The target was a putative amidase domain-containing protein from Bacillaceae, possibly just one domain of it. Its site combined a strand available for backbone pairing with neighboring helices and loops.

Target sequence: MSIITEIVKQHIQGCHECYVNRSEVDVFKRSDERQAIERKHKNLEKRKAEIVKNIVDGSIIKEHSYDNKSIIDYGVTVQHVIKQHQHFYMEEQVQLRRAILEEEKIVDDYQLNREGVRHNENTPKMKQIFNERVRGALTYQYDRLAVVKYAERWWNDYNPEYKHFENDCTNYISQCISAGGATMSGFPDRSNGWWYQNNQWSYSWSVAHALRWYLSGAKDGLHAKEVYDPKRLLKGDIICYDFNGDDQWQHTTVVVAKDADGMPLVNAHTTNSRMRYWSYEDSTAWTPNIKYKFFHILDRE

Starting minibinder: MTKRLKKTREFLLGLESGEVTEKELDIFAELISGESDDDDPNVFKVTNGEMTEEEIEKLLKHEKNVLFN

Predicted starting complex, target first:
Amino acid sequence: MSIITEIVKQHIQGCHECYVNRSEVDVFKRSDERQAIERKHKNLEKRKAEIVKNIVDGSIIKEHSYDNKSIIDYGVTVQHVIKQHQHFYMEEQVQLRRAILEEEKIVDDYQLNREGVRHNENTPKMKQIFNERVRGALTYQYDRLAVVKYAERWWNDYNPEYKHFENDCTNYISQCISAGGATMSGFPDRSNGWWYQNNQWSYSWSVAHALRWYLSGAKDGLHAKEVYDPKRLLKGDIICYDFNGDDQWQHTTVVVAKDADGMPLVNAHTTNSRMRYWSYEDSTAWTPNIKYKFFHILDRE
Amino acid sequence: MTKRLKKTREFLLGLESGEVTEKELDIFAELISGESDDDDPNVFKVTNGEMTEEEIEKLLKHEKNVLFN
Repeated sequence: MSIITEIVKQHIQGCHECYVNRSEVDVFKRSDERQAIERKHKNLEKRKAEIVKNIVDGSIIKEHSYDNKSIIDYGVTVQHVIKQHQHFYMEEQVQLRRAILEEEKIVDDYQLNREGVRHNENTPKMKQIFNERVRGALTYQYDRLAVVKYAERWWNDYNPEYKHFENDCTNYISQCISAGGATMSGFPDRSNGWWYQNNQWSYSWSVAHALRWYLSGAKDGLHAKEVYDPKRLLKGDIICYDFNGDDQWQHTTVVVAKDADGMPLVNAHTTNSRMRYWSYEDSTAWTPNIKYKFFHILDRE
Repeated sequence: MTKRLKKTREFLLGLESGEVTEKELDIFAELISGESDDDDPNVFKVTNGEMTEEEIEKLLKHEKNVLFN
């Protein structure tokens, strides 16, 4: 093991003590990460759940050195075995991280690829343009098991049949929905419908805000009804997130399981994760003003 | 090199992350695919909690059955 790898390992070992042992989170360098972990602990307590095993597989990716300062990019796969009542499940998350070392001591450490980071993103509102010539020929039966199978296959990988985006959350969710047989509409108008064709795509396919608008108003092809209790969501259903409560919808997830209380566990890209608790209280993007949209995906007769 | 590692490498080459060596790309690709070499000097593992790997493997098999039923 290299000296740099040993330093990063010892840092992560110190940071991750809090998950199983409920020790202090002060070893983490960023206050938003510490606060997110504290919210995770409170959520686990409310669910009468605990992390009984924490496993981190880490790898150093890149090292840059200046004088007495080093910038280390590294990846971690974090696995939490969670016990809730008499049931067990595993939540997984993959993070790209950066550590900054001065004289072989970690002075800063943070995640690079996290949800809720704004990127010069202007998110258009989808219009529901009723086309009287579009008939109800866009029928489908939503195959929820196919959705879950796709979500589990691709939660930490990228299907080469689709464009890969830097902010990939909605693209991944659209692929999951498509794997369930939901039909597309609106090609070639990017502001209308939901579609992916010929390496082109609608805004609703790739942009969280646009998908949220599409699902609220869609009348043909892929469509949904809003529910107001997350317990009513089924496997293959969708959650949209407005982390700040400002009507900017920033993230999308797919339900792959239910916990022992019947609450959704979700998969997502950016951060790539599986079996994560639906509320995202463990995300640094989370705020007390968060708003959720719970979409039950409907069959189309 | 497995199909997963090749696809992960193609993803990493598409990132605007500056210049990354092929070895660094292979390390990250192995990490995110779950394929790692314990003898690699750039790889580490941290574990906490008393559950054994054997117990975890049984839970993982059970979880797969529950997800697909």

The 69-residue binder had three helices and a short strand, which, with the preceding loop, paired along the target from Asn54 to Ile60. All structures and binding outcomes here were computed, not measured. Each mutant was built on the running best, initially this design, and compared with it.

## Mutant 1: K7R + L31I

The binder's Lys7, in helix 1, grazed target Asp157 and Pro160, while Leu31, in helix 2, brushed target Asp57 to Ser59. Predicted binding was about the same. Neither replacement made steady contact, suggesting that those glancing touches mattered little.

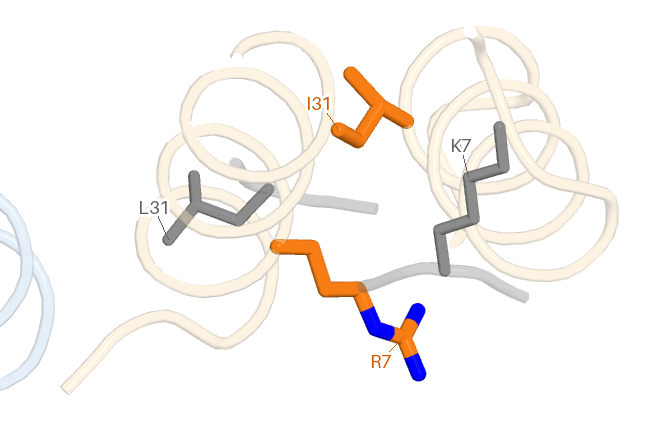
K7R and L31I, with the old binder laid onto the new pose, old side chains gray and new ones orange; target residues, elsewhere blue, are too distant to draw. Dashes in these pictures mark polar contacts in a single prediction; the discussion ignores those that don't recur across predictions.

## Mutant 2: N42M + M51Q

These swaps hit the loops flanking the binder's strand. Asn42 paired with target Ile60, and Met51 nestled among target Val52, Lys53, Val81 and Phe88. The mutant was predicted to bind worse. The pose shifted; Met42 preserved the old contacts, but Gln51 kept only a backbone hydrogen bond to target Lys53. A polar amide probably suited that largely hydrophobic patch poorly, though neither swap was tested alone.

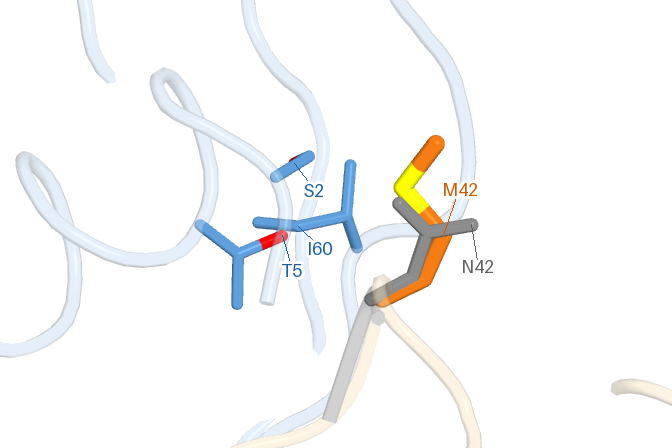
N42M beside target Ser2, Thr5 and Ile60.

## Mutant 3: F11D + L67F

Phe11, in binder helix 1, rested against target Tyr158 and His164, and Leu67, in helix 3, against target Glu152. The prediction hardly moved. In a shifted pose, Asp11 lost steady contact, while Phe67 reached target His87 and Ala257 to Asp259. Losses and gains may have cancelled.

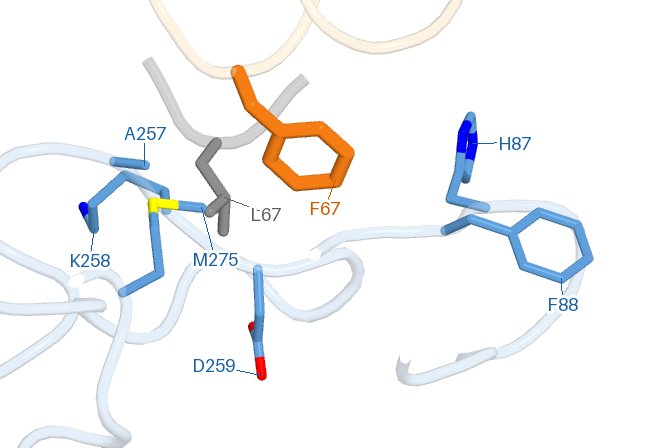
L67F near target His87, Ala257, Lys258 and Asp259, with the old binder laid onto the new pose.

## Mutant 4: F44N

Phe44, on the binder's strand, paired with target Gly58 and set its ring against target Thr5, Val8, Lys9 and Ile12. This single swap was predicted to bind far worse, and no reliable pose emerged. The ring likely anchored the strand against the target helix, burying surface that a small, polar asparagine could not.

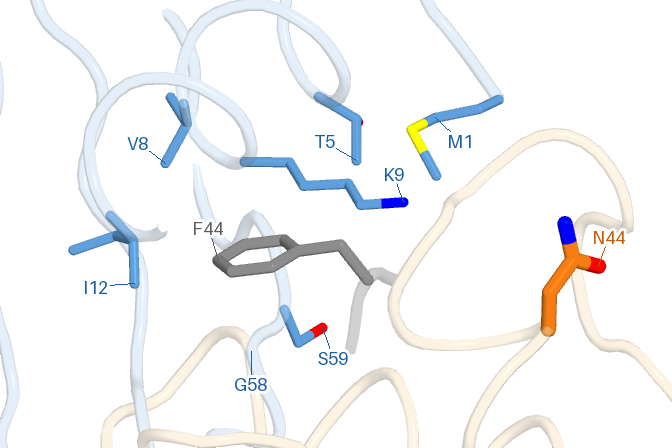
F44N laid onto the earlier pose, near target Thr5, Val8, Lys9, Ile12 and Gly58.

## Mutant 5: E22K + I32M

In binder helix 2, Glu22 had no steady partner and Ile32 touched target Val94. The pair was predicted to bind better and became the running best. The pose shifted, with Met32 spreading across target Gly75, Val76, Thr77 and Val94, and Lys22 skimming target His164. Methionine's flexible reach may have helped, but the swaps were never separated.

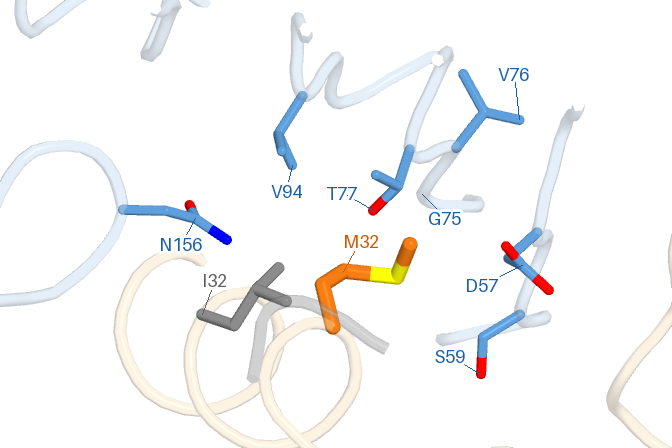
I32M among target Gly75, Val76, Thr77 and Val94.

## Mutant 6: E63K

Glu63, in binder helix 3, formed a salt bridge with target Arg274 and leaned on target Met275. With its charge reversed, the design was predicted to bind far better, and it took over as the running best. Lys63 bridged to target Glu152, though close to the like-charged Arg274. The pose moved again, and binder Thr2 and Arg4 engaged target Asp57, so the gain may have reflected the wider rearrangement.

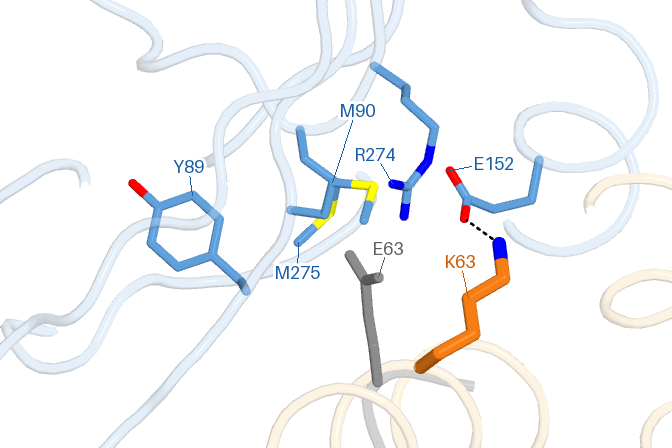
E63K near target Glu152, Arg274 and Met275.

## Mutant 7: K45V + K63E

Lys45, on the binder's strand, only brushed target Lys9 and Ile55 to Asp57; the second swap removed the lysine bridging to target Glu152. This mutant was predicted to bind better still and became the running best. Val45 settled against target Asp57, and Glu63 regained its bridge to target Arg274.

Notice that only K45V separated this design from mutant 5, so valine earned the credit over that design. Its branched side chain favors strands and may have steadied the pairing. Lysine at 63 was evidently dispensable.

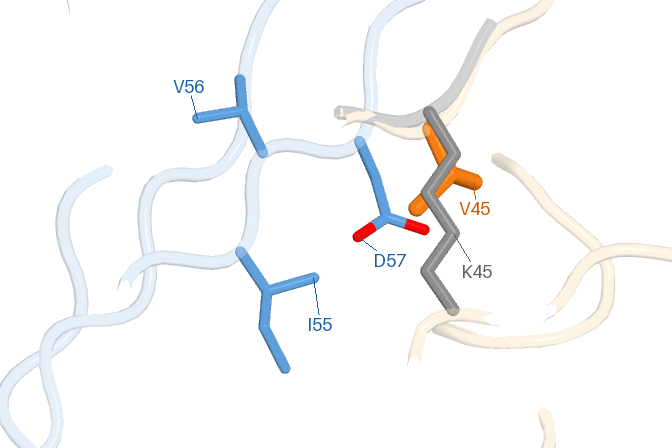
K45V beside target Ile55, Val56 and Asp57.

## Mutant 8: P41I + V46L

The binder's loop residue Pro41 touched target Met1 and made backbone hydrogen bonds to Ser2 and Thr5. Its strand residue Val46 paired with target Val56 and met Lys9 and Gln13. Predicted binding was far worse, and the binder could not be placed with confidence. Losing proline's rigidity or crowding the target helix with leucine could have been responsible.

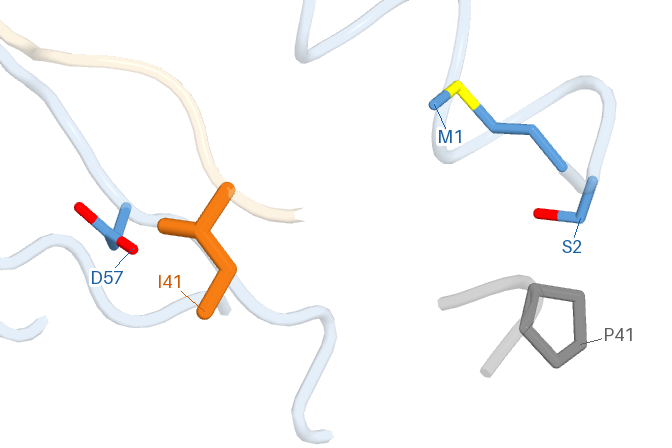
P41I laid onto the earlier pose, near target Met1, Ser2 and Asp57.

## Mutant 9: V45T

Val45, on the binder's strand, lay against target Asp57. Threonine was predicted to bind about equally well. It hydrogen-bonded to that aspartate, and since it shares valine's branching, shape probably counted for more here than polarity.

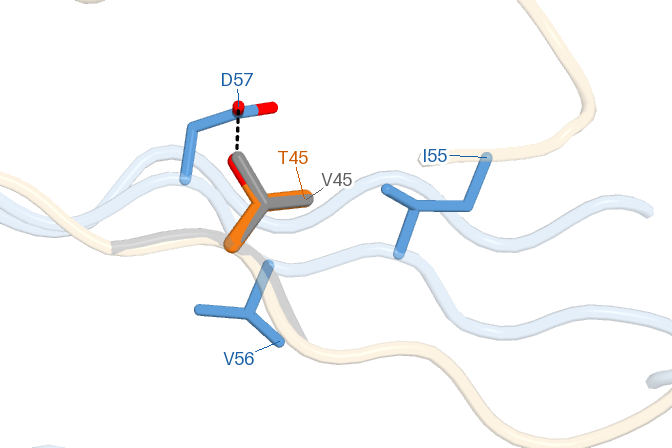
V45T beside target Ile55, Val56 and Asp57.

## Mutant 10: P41K

Binder Pro41, in the loop against target Met1, Ser2 and Thr5, now changed alone. Predicted binding held steady. Lysine kept those contacts, presumably because they ran mostly through the backbone. Proline was therefore not essential, which cast suspicion on V46L in mutant 8 without clearing P41I.

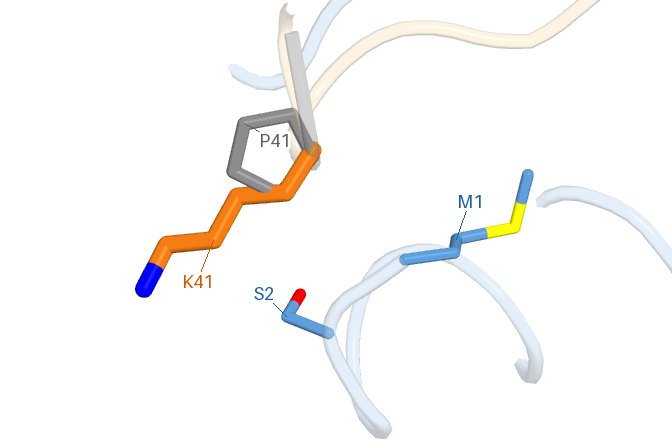
P41K beside target Met1 and Ser2.

## Mutant 11: L5Y + F68N

Leu5, in binder helix 1, touched target Asp57 and Thr77; Phe68, in helix 3, touched target Lys149. The swaps left predicted binding much as before. Tyr5 added contact with target Gln79 and a hydrogen bond to Glu92, whereas Asn68 merely grazed target Leu145. One end may have gained what the other lost.

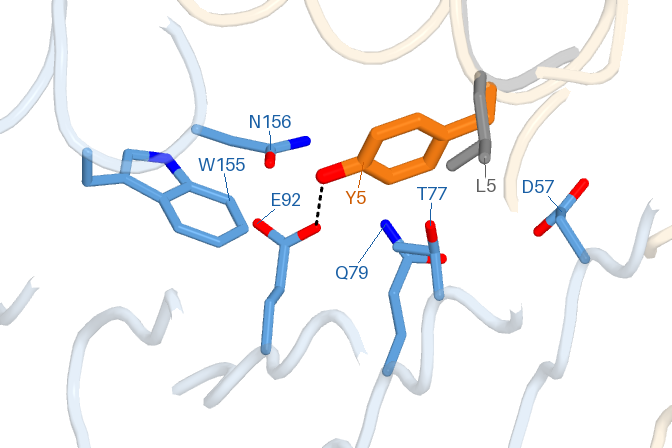
L5Y near target Asp57, Thr77, Gln79 and Glu92.

## Mutant 12: E55Q

Glu55, in binder helix 3, rested on target Phe88. Removing its charge made no real difference to predicted binding. The similarly sized glutamine kept the contact, which apparently needed no charge.

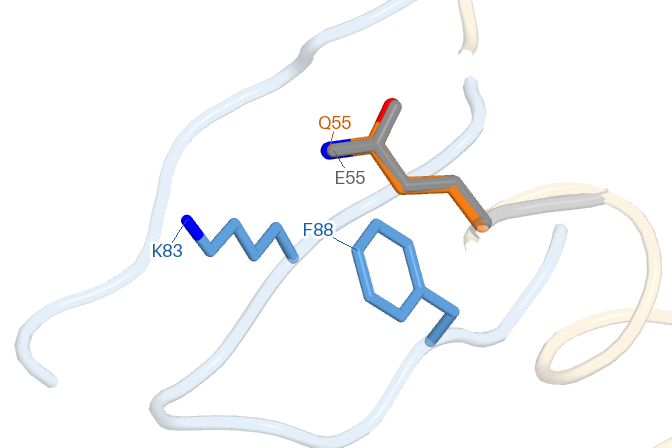
E55Q beside target Lys83 and Phe88.

## Mutant 13: N48V + L59Q

Asn48, on the binder's strand, hydrogen-bonded to target Gln13 and Asn54 and touched Val20. Leu59, in binder helix 3, covered target Val81, Phe88, Tyr89 and Met90. The prediction came out about level. Val48 kept its backbone pairing and met target His16, Glu17 and Val20, while Gln59 retained only target Val81. New packing at 48 may have offset the losses.

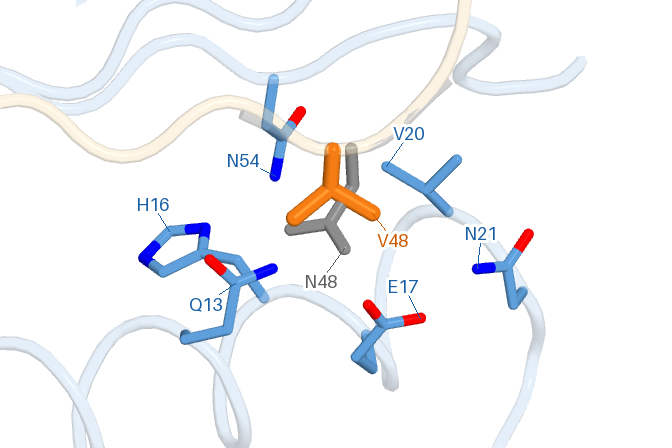
N48V near target His16, Glu17, Val20 and Asn54.

## Mutant 14: T2S + R9H

Thr2, in the binder's opening loop, hydrogen-bonded to target Asp57. Arg9, in binder helix 1, bridged to target Asp157 and bonded to the backbone of Arg153. Binding was predicted to be similar. Ser2 preserved the hydroxyl and the bond, while His9 found target Glu92 and Trp155, perhaps an even trade.

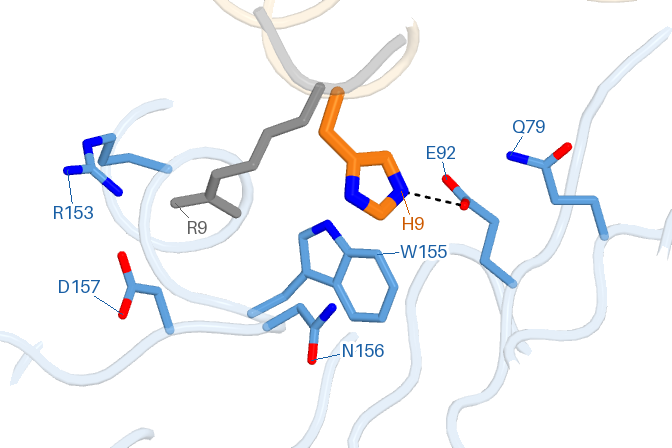
R9H near target Glu92, Arg153, Trp155 and Asp157.

## Mutant 15: V46I + V66I

Val46, on the binder's strand, faced target Lys9 and Gln13; Val66, in helix 3, contacted target Met275 and Lys235. Enlarging both left predicted binding essentially unchanged. Ile46 additionally reached target Ile12, and Ile66 target Glu152. Isoleucine matches leucine in size, so if Leu46 caused the trouble in mutant 8, its different branching was a likelier reason than bulk.

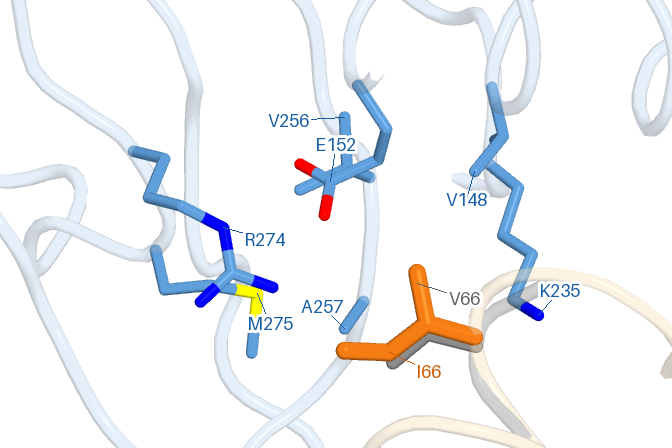
V66I near target Glu152, Lys235 and Met275.

## Mutant 16: N48Q

This swap lengthened Asn48, the binder strand's link to target Gln13, Val20 and Asn54. The mutant was predicted to bind comparably. Gln48 kept those partners and added target His16. With valine also tolerated, the shared backbone pairing seemed to matter most.

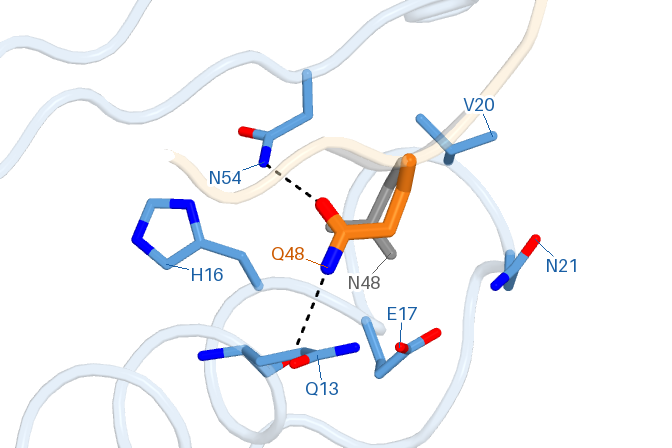
N48Q near target Gln13, His16, Val20 and Asn54.

## Mutant 17: E50M + K58S

Glu50, in a binder loop, skimmed target Val52 and Lys53. Lys58, in binder helix 3, hydrogen-bonded to target Gln86 and touched Phe88. No clear change in binding was predicted. Met50 paired its backbone with target Val52, while Ser58 kept only target Phe88, possibly exchanging one modest bond for another.

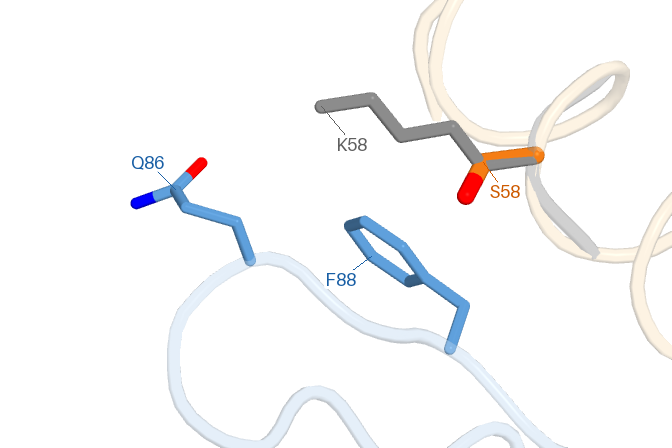
K58S beside target Gln86 and Phe88.

## What the target wanted

The overall best was mutant 7, which carried E22K + I32M + K45V and was predicted to bind far better than the start, with a confidently modelled interface.

Final sequence: MTKRLKKTREFLLGLESGEVTKKELDIFAELMSGESDDDDPNVFVVTNGEMTEEEIEKLLKHEKNVLFN

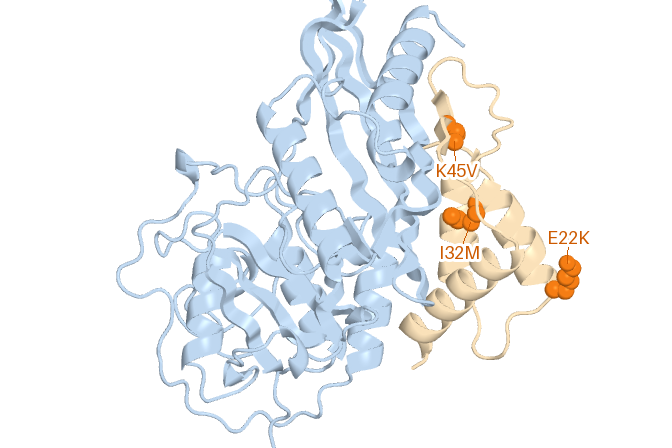
The final complex, with the target pale blue, the binder pale orange and side chains changed from the start as orange spheres.

The predictions favored a binder whose residues 42 to 48 paired along target Asn54 to Ile60. On that stretch they favored the large hydrophobic Phe44, followed by side chains that branch close to the backbone: valine or threonine at 45, and valine or isoleucine at 46. Binder positions 41 and 48 accepted alternatives that preserved their backbone bonds.

Around this core, the favored design set Met32, Met51 and Leu59 against a largely hydrophobic target surface including Ile55, Val81, Phe88 and Met90, although glutamine at 59 was tolerated alongside N48V. Binder Thr2 and Arg4 supplied polar partners for target Asp57, and binder position 63 found a salt bridge with either charge.

The predictions argued against a small polar residue at 44 and, less certainly because these came in paired swaps, against leucine at 46 or a polar residue at 51. Extra contacts at the edges of the interface seldom improved predicted binding.